A nanobody against a DsrE family protein from Archaeoglobaceae

The site on this DsrE family protein mixes hydrophobic side chains with acidic and basic ones, spread over helices, strands and loops. A binder has to cover nonpolar surface there while making up for the water it strips from the polar groups alongside.

Target sequence: MPKLLVIISSGKEAKEKAKTGVLFAANSIKFGWAEKVEVVFFGASEEMLAEDEEFRQMVVDSFKDYKPLACRFIAESKGISDKLDFVRVEYVGKIINELIDEGFVPLVF

Starting nanobody: QLQLVESGGGLVQAGGSMRLSCAASRNISIYDMGWHRQAPGKQRELVAKIEYKSTSYADSVKGRFTISRDNTKNTVYLQMNSLKVEDTAVYYCAAKYSAYSWDYWGQGTQVTVSS

In silico complex, binder last:
Amino acid sequence: MPKLLVIISSGKEAKEKAKTGVLFAANSIKFGWAEKVEVVFFGASEEMLAEDEEFRQMVVDSFKDYKPLACRFIAESKGISDKLDFVRVEYVGKIINELIDEGFVPLVF
Amino acid sequence: QLQLVESGGGLVQAGGSMRLSCAASRNISIYDMGWHRQAPGKQRELVAKIEYKSTSYADSVKGRFTISRDNTKNTVYLQMNSLKVEDTAVYYCAAKYSAYSWDYWGQGTQVTVSS
Repeated sequence: MPKLLVIISSGKEAKEKAKTGVLFAANSIKFGWAEKVEVVFFGASEEMLAEDEEFRQMVVDSFKDYKPLACRFIAESKGISDKLDFVRVEYVGKIINELIDEGFVPLVF
Repeated sequence: QLQLVESGGGLVQAGGSMRLSCAASRNISIYDMGWHRQAPGKQRELVAKIEYKSTSYADSVKGRFTISRDNTKNTVYLQMNSLKVEDTAVYYCAAKYSAYSWDYWGQGTQVTVSS
């Protein structure tokens, strides 16, 4: 079974793509389709997490026993870090590379 | 692969203190980190864990033990105070991805508390 790195970068301009990524990752965890799943919100999706109540609630509901990652640099530059207490806010650039080095297959939404 | 090496164990008198260290071979910020222990003839038990910004402890060590980490040094610590004879065990550093089982283990370090 694969190890999946699901990167969700689409924002409000492609909200349905971002939602598809959330559902795919959540179902992959819930139904055991993958050995491991890590989810990273990276880009315009982070502002949508902070500002779109529907999307925020979907993410909270989708990941109850798992806490996704979000990029600290973007969260800080947009002033939204305090709105992202339901995710792990980290500097994800090195993390993404380390996950790929460990055999995680990246999928971008 | 993530490798974990414990240090700092040894012999200590009851009531004393000891700090265990766990050196990791790579960035630990994404992992949940923990200390487990196994006393002779007993099952291995989780003693302390750190998950992102949250810590938790077994009831038997709460108030006496403190887990911490230094992500810049890829090191996890267990500060053990007010040690008791029943704390005698082999202590293991462990790591896991969030929502998954403990997949990475050190070799363990012996802690012996004498009366």

Every structure here is predicted and every binding outcome is inferred from those predictions, with nothing measured. Residues are numbered sequentially along each chain, not by an antibody scheme. Each step makes one or two swaps in the working design, meaning the best binder so far, and is judged against it.

Step 1 swaps Y to N at position 52, in CDR2. Y52 rests against target R88 and E90 and hydrogen bonds to the backbone of target V89. The swap is expected to lower affinity for the target. The variant has no reliable pose, but asparagine is probably too short to replace the ring and its hydroxyl. Y52 stays.

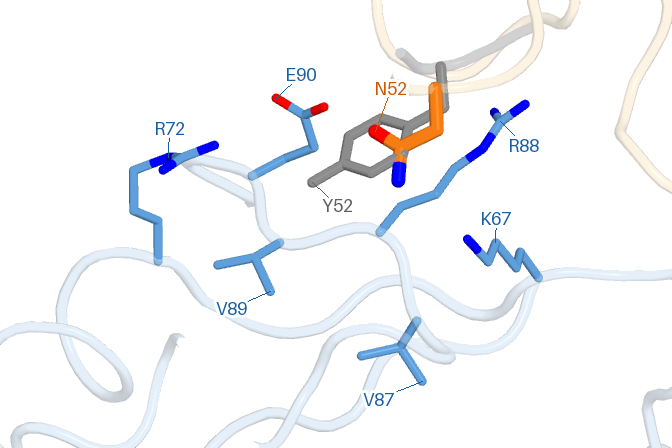
Y to N at position 52 near target R88, V89 and E90, with the old side chain gray, the new one orange and target residues blue. The close-ups each come from a single predicted structure, whose polar contacts are dashed; a bond that most other predictions lack is treated as absent in the text.

Step 2 swaps S to R at position 29, in CDR1, and Y to D at position 100, in CDR3. S29 grazes target E90 and I95, while Y100 lies against target K36 and hydrogen bonds to the V37 backbone. This variant is predicted to be a weaker binder than the working design. Its placement is uncertain. Aspartate might attract a lysine but lacks tyrosine's reach and flat surface, though either swap could be responsible.

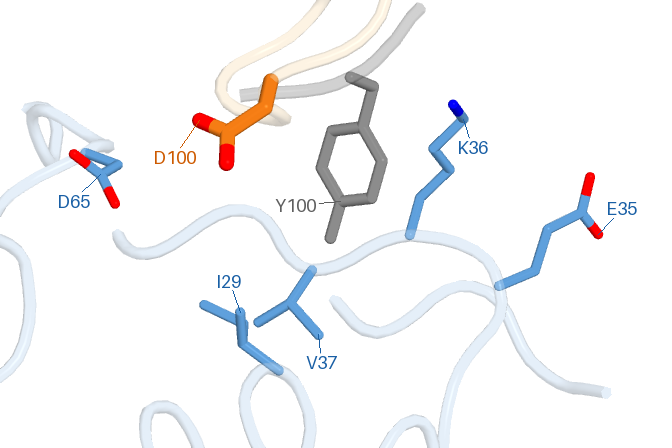
Y to D at position 100, near target E35, K36 and V37.

Step 3 swaps R to F at position 26, in CDR1, and S to Y at position 98, in CDR3. R26 forms salt bridges with target D101 and E102, and S98 sits against target Y66. The variant's computed affinity is far lower than the working design's, and no dependable pose emerges. Phenylalanine cannot pair with carboxylates, and tyrosine may crowd the space that serine occupies.

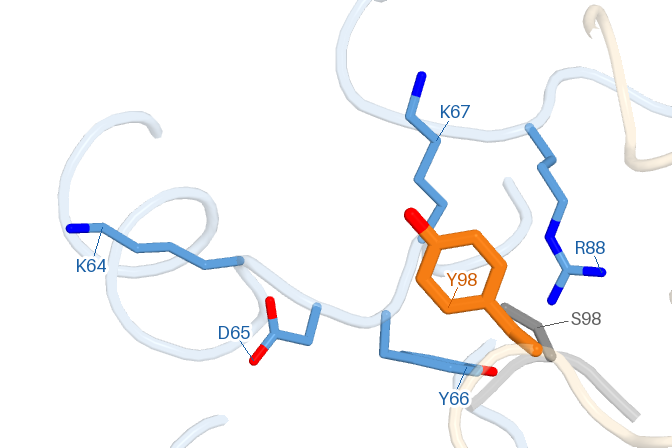
S to Y at position 98, near target D65, Y66 and K67.

Step 4 swaps Y to V at position 100 and Y to H at position 104, both in CDR3. Y100 meets target K36 and the V37 backbone, whereas Y104 only brushes target E102. The pair is expected to weaken the complex greatly. The new contacts cannot be assigned. Position 100 has more to lose and is the likelier cause, since valine's side chain is short and cannot hydrogen bond.

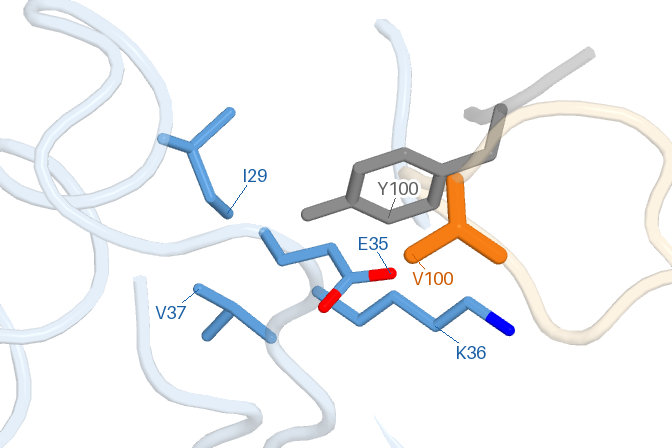
Y to V at position 100, near target K36 and V37.

Step 5 swaps S to A at position 98 and A to P at position 99. Both original CDR3 residues lean on target Y66. The variant is modelled as a worse binder than the working design, with no settled pose. Proline may restrict the loop's shape, or the missing serine hydroxyl may matter.

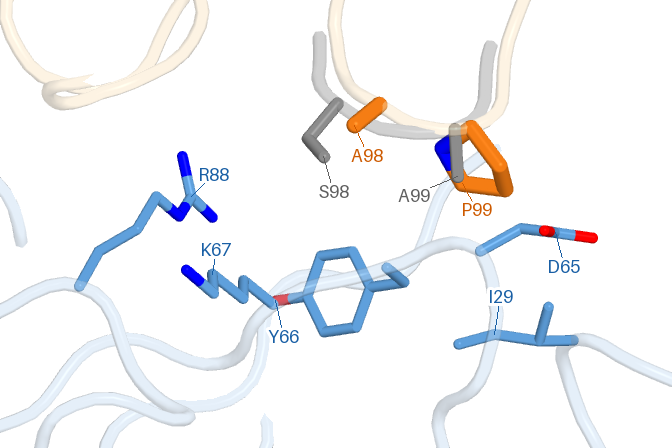
S to A at position 98 and A to P at position 99, near target Y66.

Step 6 swaps R to N at position 26 and I to K at position 30, both in CDR1. R26 pairs with target D101 and E102. I30 nestles among target L69, I95 and L99 and makes a backbone hydrogen bond to target R88. These swaps are expected to lower affinity sharply. The variant cannot be placed with confidence, but losing salt bridges and putting a charge on a hydrophobic patch are both plausible costs.

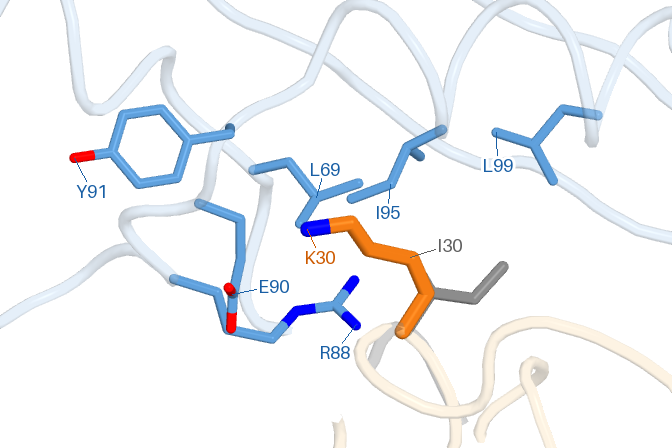
I to K at position 30, laid onto the earlier design's pose, near target L69, I95 and L99.

Step 7 swaps Y to T at position 52 and S to T at position 98. Y52 lies along the target strand from R88 to E90, and S98 touches target Y66. This variant is predicted to be a much weaker binder than the working design. Its pose is unresolved. As in step 1, a short polar residue probably cannot stand in for Y52, and branching at position 98 may add to the loss.

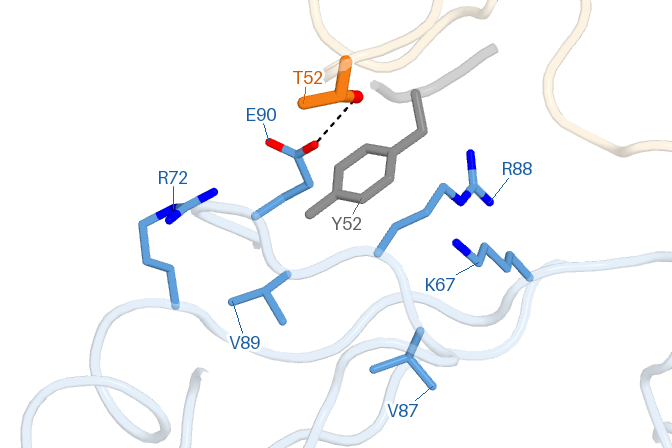
Y to T at position 52, near target R88, V89 and E90.

Step 8 swaps S to V at position 29 and Y to K at position 31, both in CDR1. S29 hardly reaches target E90 and I95, and Y31 hydrogen bonds to target E102. The variant's predicted affinity is higher than the working design's. V29 now presses on target E90, and K31 forms a salt bridge with target E102, while binder R26 loses its own bridge to that glutamate. Closer packing, the new charge pair or both could explain the gain. Both swaps enter the working design.

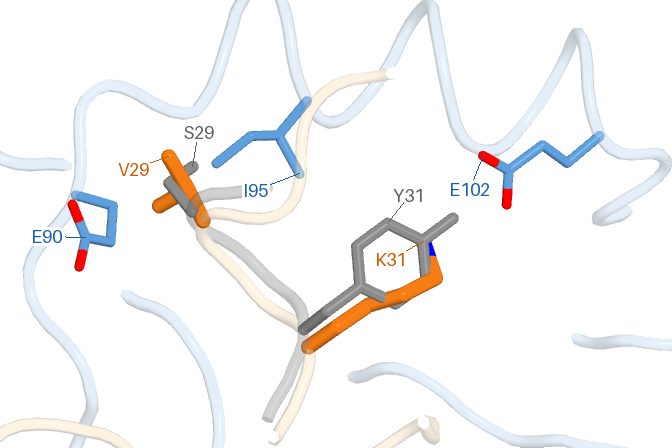
S to V at position 29 and Y to K at position 31, near target E90, I95 and E102.

Step 9 swaps V to K at position 29 and Y to F at position 100. V29 contacts target E90, and Y100 contacts target K36 and the V37 backbone. The pair is expected to weaken the complex. K29 keeps the contact with E90 and adds a salt bridge to it. F100 lies against K36 and V37 but loses the hydrogen bond. That suggests the tyrosine hydroxyl matters, although the lysine could carry a cost too. Neither swap is kept.

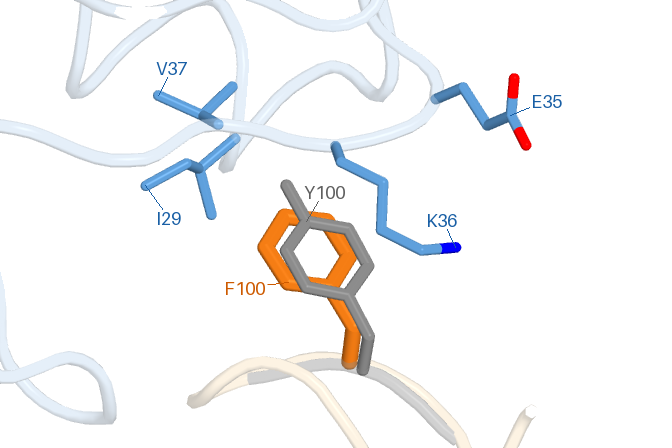
Y to F at position 100, near target K36 and V37.

Step 10 swaps V to M at position 29 and S to W at position 98, where the old residues touch target E90 and Y66 respectively. The variant is modelled as a worse binder than the working design. M29 reaches target E90 and I95, and W98 covers target Y66 and K67 and hydrogen bonds to the D65 backbone. Binder Y100 gains contact with target Y66, while binder Y97 loses contact with target E38. The added contacts do not explain the result, though a bulky tryptophan may shift CDR3 unfavorably.

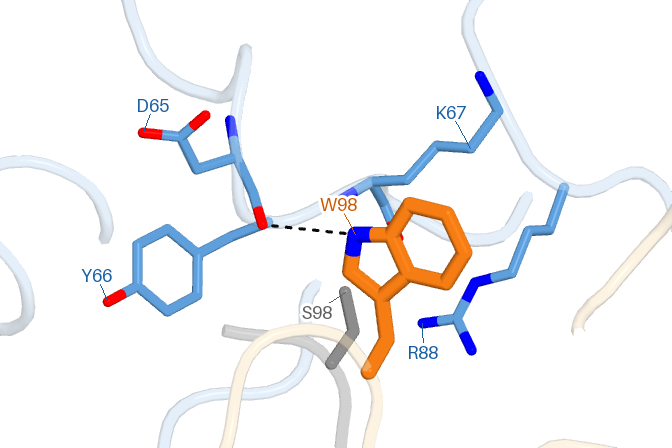
S to W at position 98, near target D65, Y66 and K67.

Step 11 swaps Y to R at position 97, in CDR3. Y97 fits against target K36, E38 and F104 and hydrogen bonds to target E102. The swap is expected to lower affinity greatly, and it leaves no trustworthy pose. Despite the nearby glutamates, arginine probably cannot reproduce the ring's fit, and target K36 may repel it.

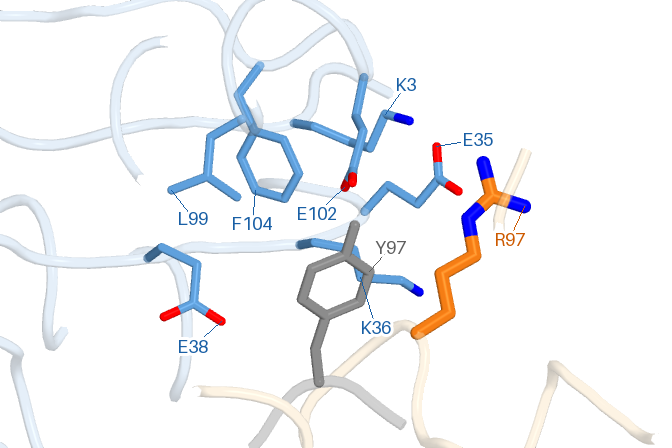
Y to R at position 97, laid onto the earlier design's pose, near target K36, E38, E102 and F104.

Step 12 swaps Y to T at position 97 and S to Y at position 98. Y97 engages target K36, E38, E102 and F104, and S98 adjoins target Y66. This variant is predicted to be a far weaker binder than the working design. Its contacts are uncertain, but a tyrosine one position along apparently does not make up for the one removed.

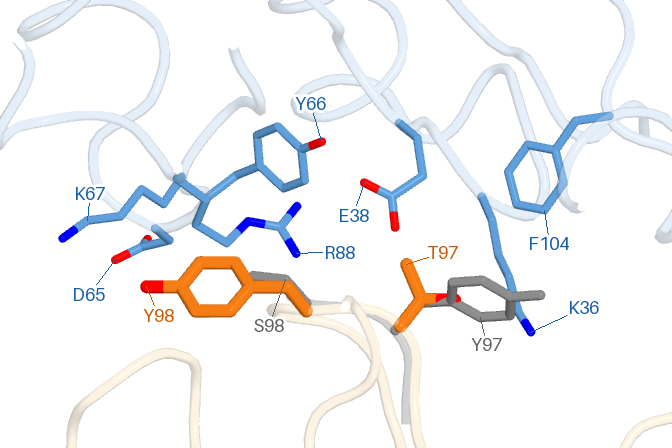
Y to T at position 97 and S to Y at position 98, near target K36, Y66 and F104.

Step 13 swaps Y to V at position 97 alone, again replacing the ring beside target K36 and F104. The variant's computed affinity is far below the working design's, with no reliable pose. Hydrophobic character alone seems insufficient, so the position probably needs tyrosine's ring, its hydroxyl or both.

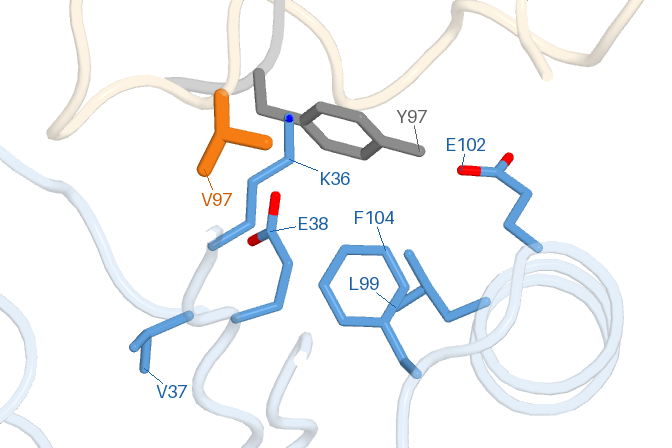
Y to V at position 97, near target K36, E38, E102 and F104.

Step 14 swaps I to Y at position 30. I30 occupies the patch formed by target L69, I95 and L99, with a backbone hydrogen bond to target R88. The swap is expected to strengthen the complex. Y30 retains all these contacts and adds a hydrogen bond to target E102. The ring likely satisfies the nonpolar patch while the hydroxyl reaches its acidic rim. Y30 joins V29 and K31 in the working design.

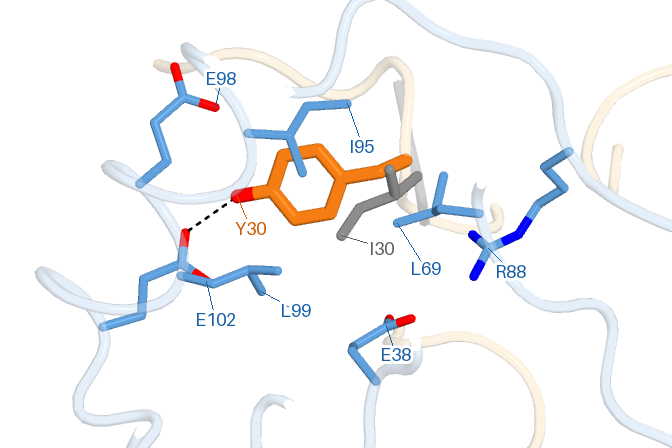
I to Y at position 30, near target L69, I95, L99 and E102.

Step 15 swaps V to H at position 29. In the current working design, V29 touches both target E90 and I95. The variant is modelled as a much worse binder. H29 keeps both contacts and adds a hydrogen bond to E90, so the contacts do not account for the loss. A larger, polar ring may be costly to fit and desolvate here. V29 stays.

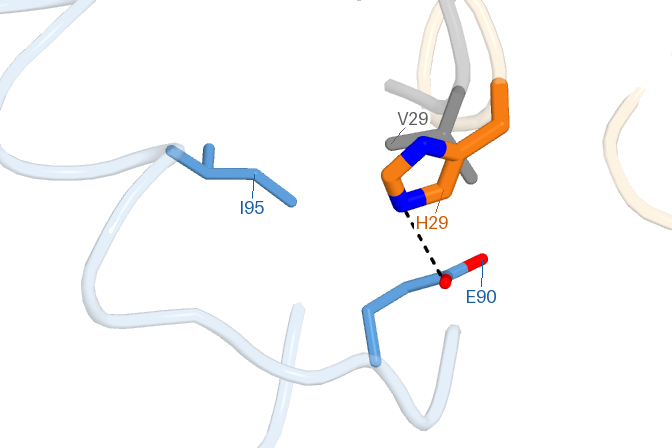
V to H at position 29, near target E90 and I95.

Step 16 swaps R to Y at position 26 and Y to D at position 100. R26 forms a salt bridge with target D101, and Y100 engages target K36 and the V37 backbone. These swaps are expected to lower affinity substantially. No clear pose results. Losing either the charge pair or the tyrosine's contacts could contribute, in line with earlier swaps at both positions.

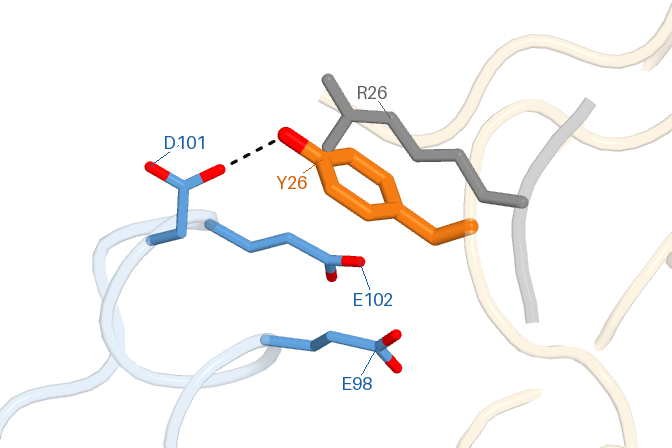
R to Y at position 26, near target E98, D101 and E102.

Step 17 swaps only Y to R at position 100, replacing the ring that lies on target K36 and the hydrogen bond to the V37 backbone. This variant is predicted to be a far weaker binder than the working design, and its placement is unreliable. Here the loss belongs to position 100 alone. Arginine is long enough, but it probably fits less well than the ring and brings positive charge toward a lysine.

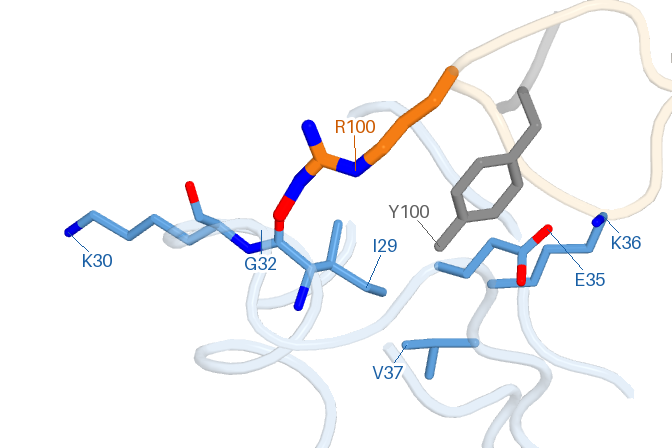
Y to R at position 100, near target E35, K36 and V37.

Step 18 swaps N to F at position 27, in CDR1, and A to H at position 99, in CDR3. N27 touches and hydrogen bonds to target E98, and A99 rests on target Y66. The variant's predicted affinity is higher than the working design's. F27 gives up the hydrogen bond but spreads across target K94, I95 and E98, while H99 reaches target I29 as well as Y66. Binder R26 gains a salt bridge with target E98, and binder Y52 regains contact with target E90. Broader coverage by either ring may explain the gain. Both swaps are carried forward.

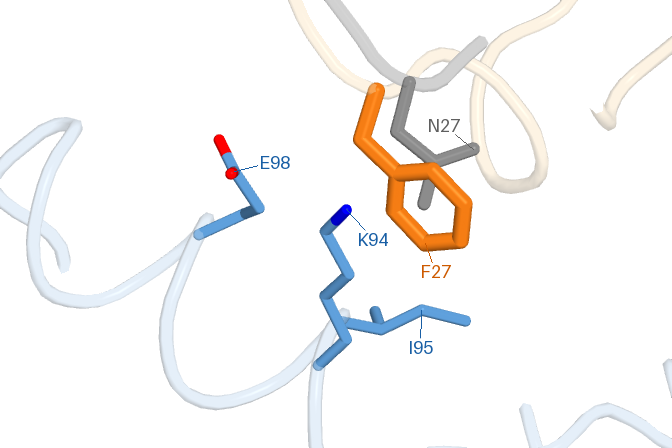
N to F at position 27, near target K94, I95 and E98.

Step 19 swaps Y to I at position 30 and S to A at position 98. Y30 now lies on target I95, E98 and L99 and keeps its hydrogen bonds to target R88 and E102, while S98 contacts target Y66. The pair is expected to weaken the complex greatly. I30 settles on target L69, I95 and L99 and holds the backbone bond to R88, but loses the bond to E102. A98 only skims target Y66 and R88. The result agrees with step 14, though looser packing at position 98 may share the blame. Neither swap is kept.

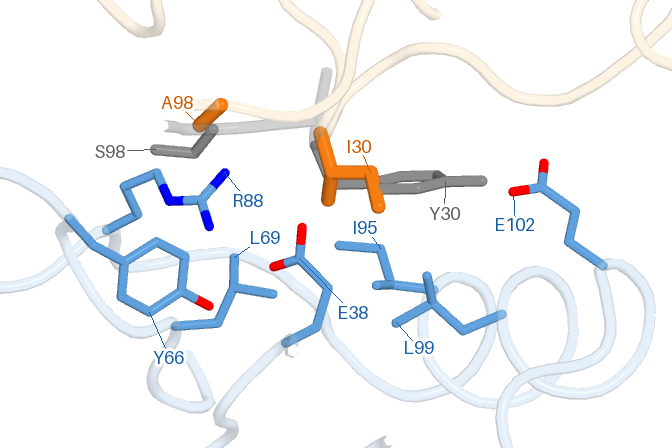
Y to I at position 30 and S to A at position 98, near target Y66, I95, L99 and E102.

The best design overall is the one from step 18, which differs from the start by F27, V29, Y30, K31 and H99. It is predicted to bind far better than the starting nanobody, and its interface is modelled with confidence.

Final nanobody: QLQLVESGGGLVQAGGSMRLSCAASRFIVYKDMGWHRQAPGKQRELVAKIEYKSTSYADSVKGRFTISRDNTKNTVYLQMNSLKVEDTAVYYCAAKYSHYSWDYWGQGTQVTVSS

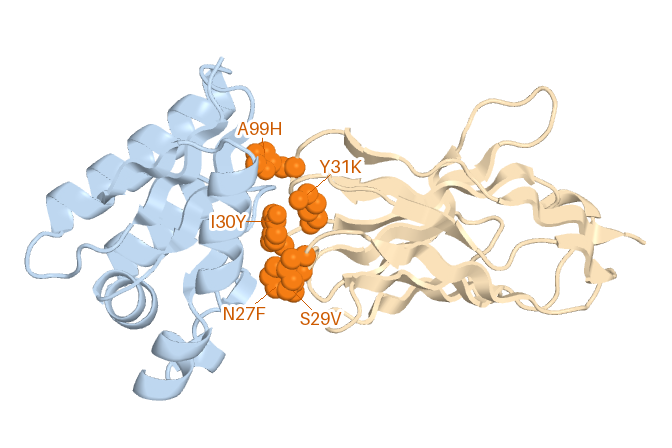
The whole final complex, with the target pale blue, the binder pale orange and the side chains that differ from the start as orange spheres.

The predictions favor an interface carried by binder tyrosines that both pack and hydrogen bond. Y30 covers target I95 and L99 and reaches E102, Y52 follows the target strand around V89, Y97 sits by target K36 and F104 and bonds to E102, and Y100 links target K36 with the V37 backbone. Single swaps support tyrosine at each of these positions.

Around them, the favored binder has positive side chains at positions 26 and 31 facing the acidic target residues E98, D101 and E102, while its unchanged D103 pairs with target K36. It has a compact nonpolar residue at 29, a small serine at 98, and rings at 27 and 99. These preferences are less certain because they rest mostly on paired swaps.

The predictions argue against replacing the interface tyrosines with short or charged residues, and against histidine at 29. More tentatively, they disfavor a charge at 30, the loss of R26, long side chains at 29, bulk at 98 and proline at 99. An extra contact is not enough reason to keep a swap, since several variants gain a salt bridge or hydrogen bond and are still predicted to bind less well.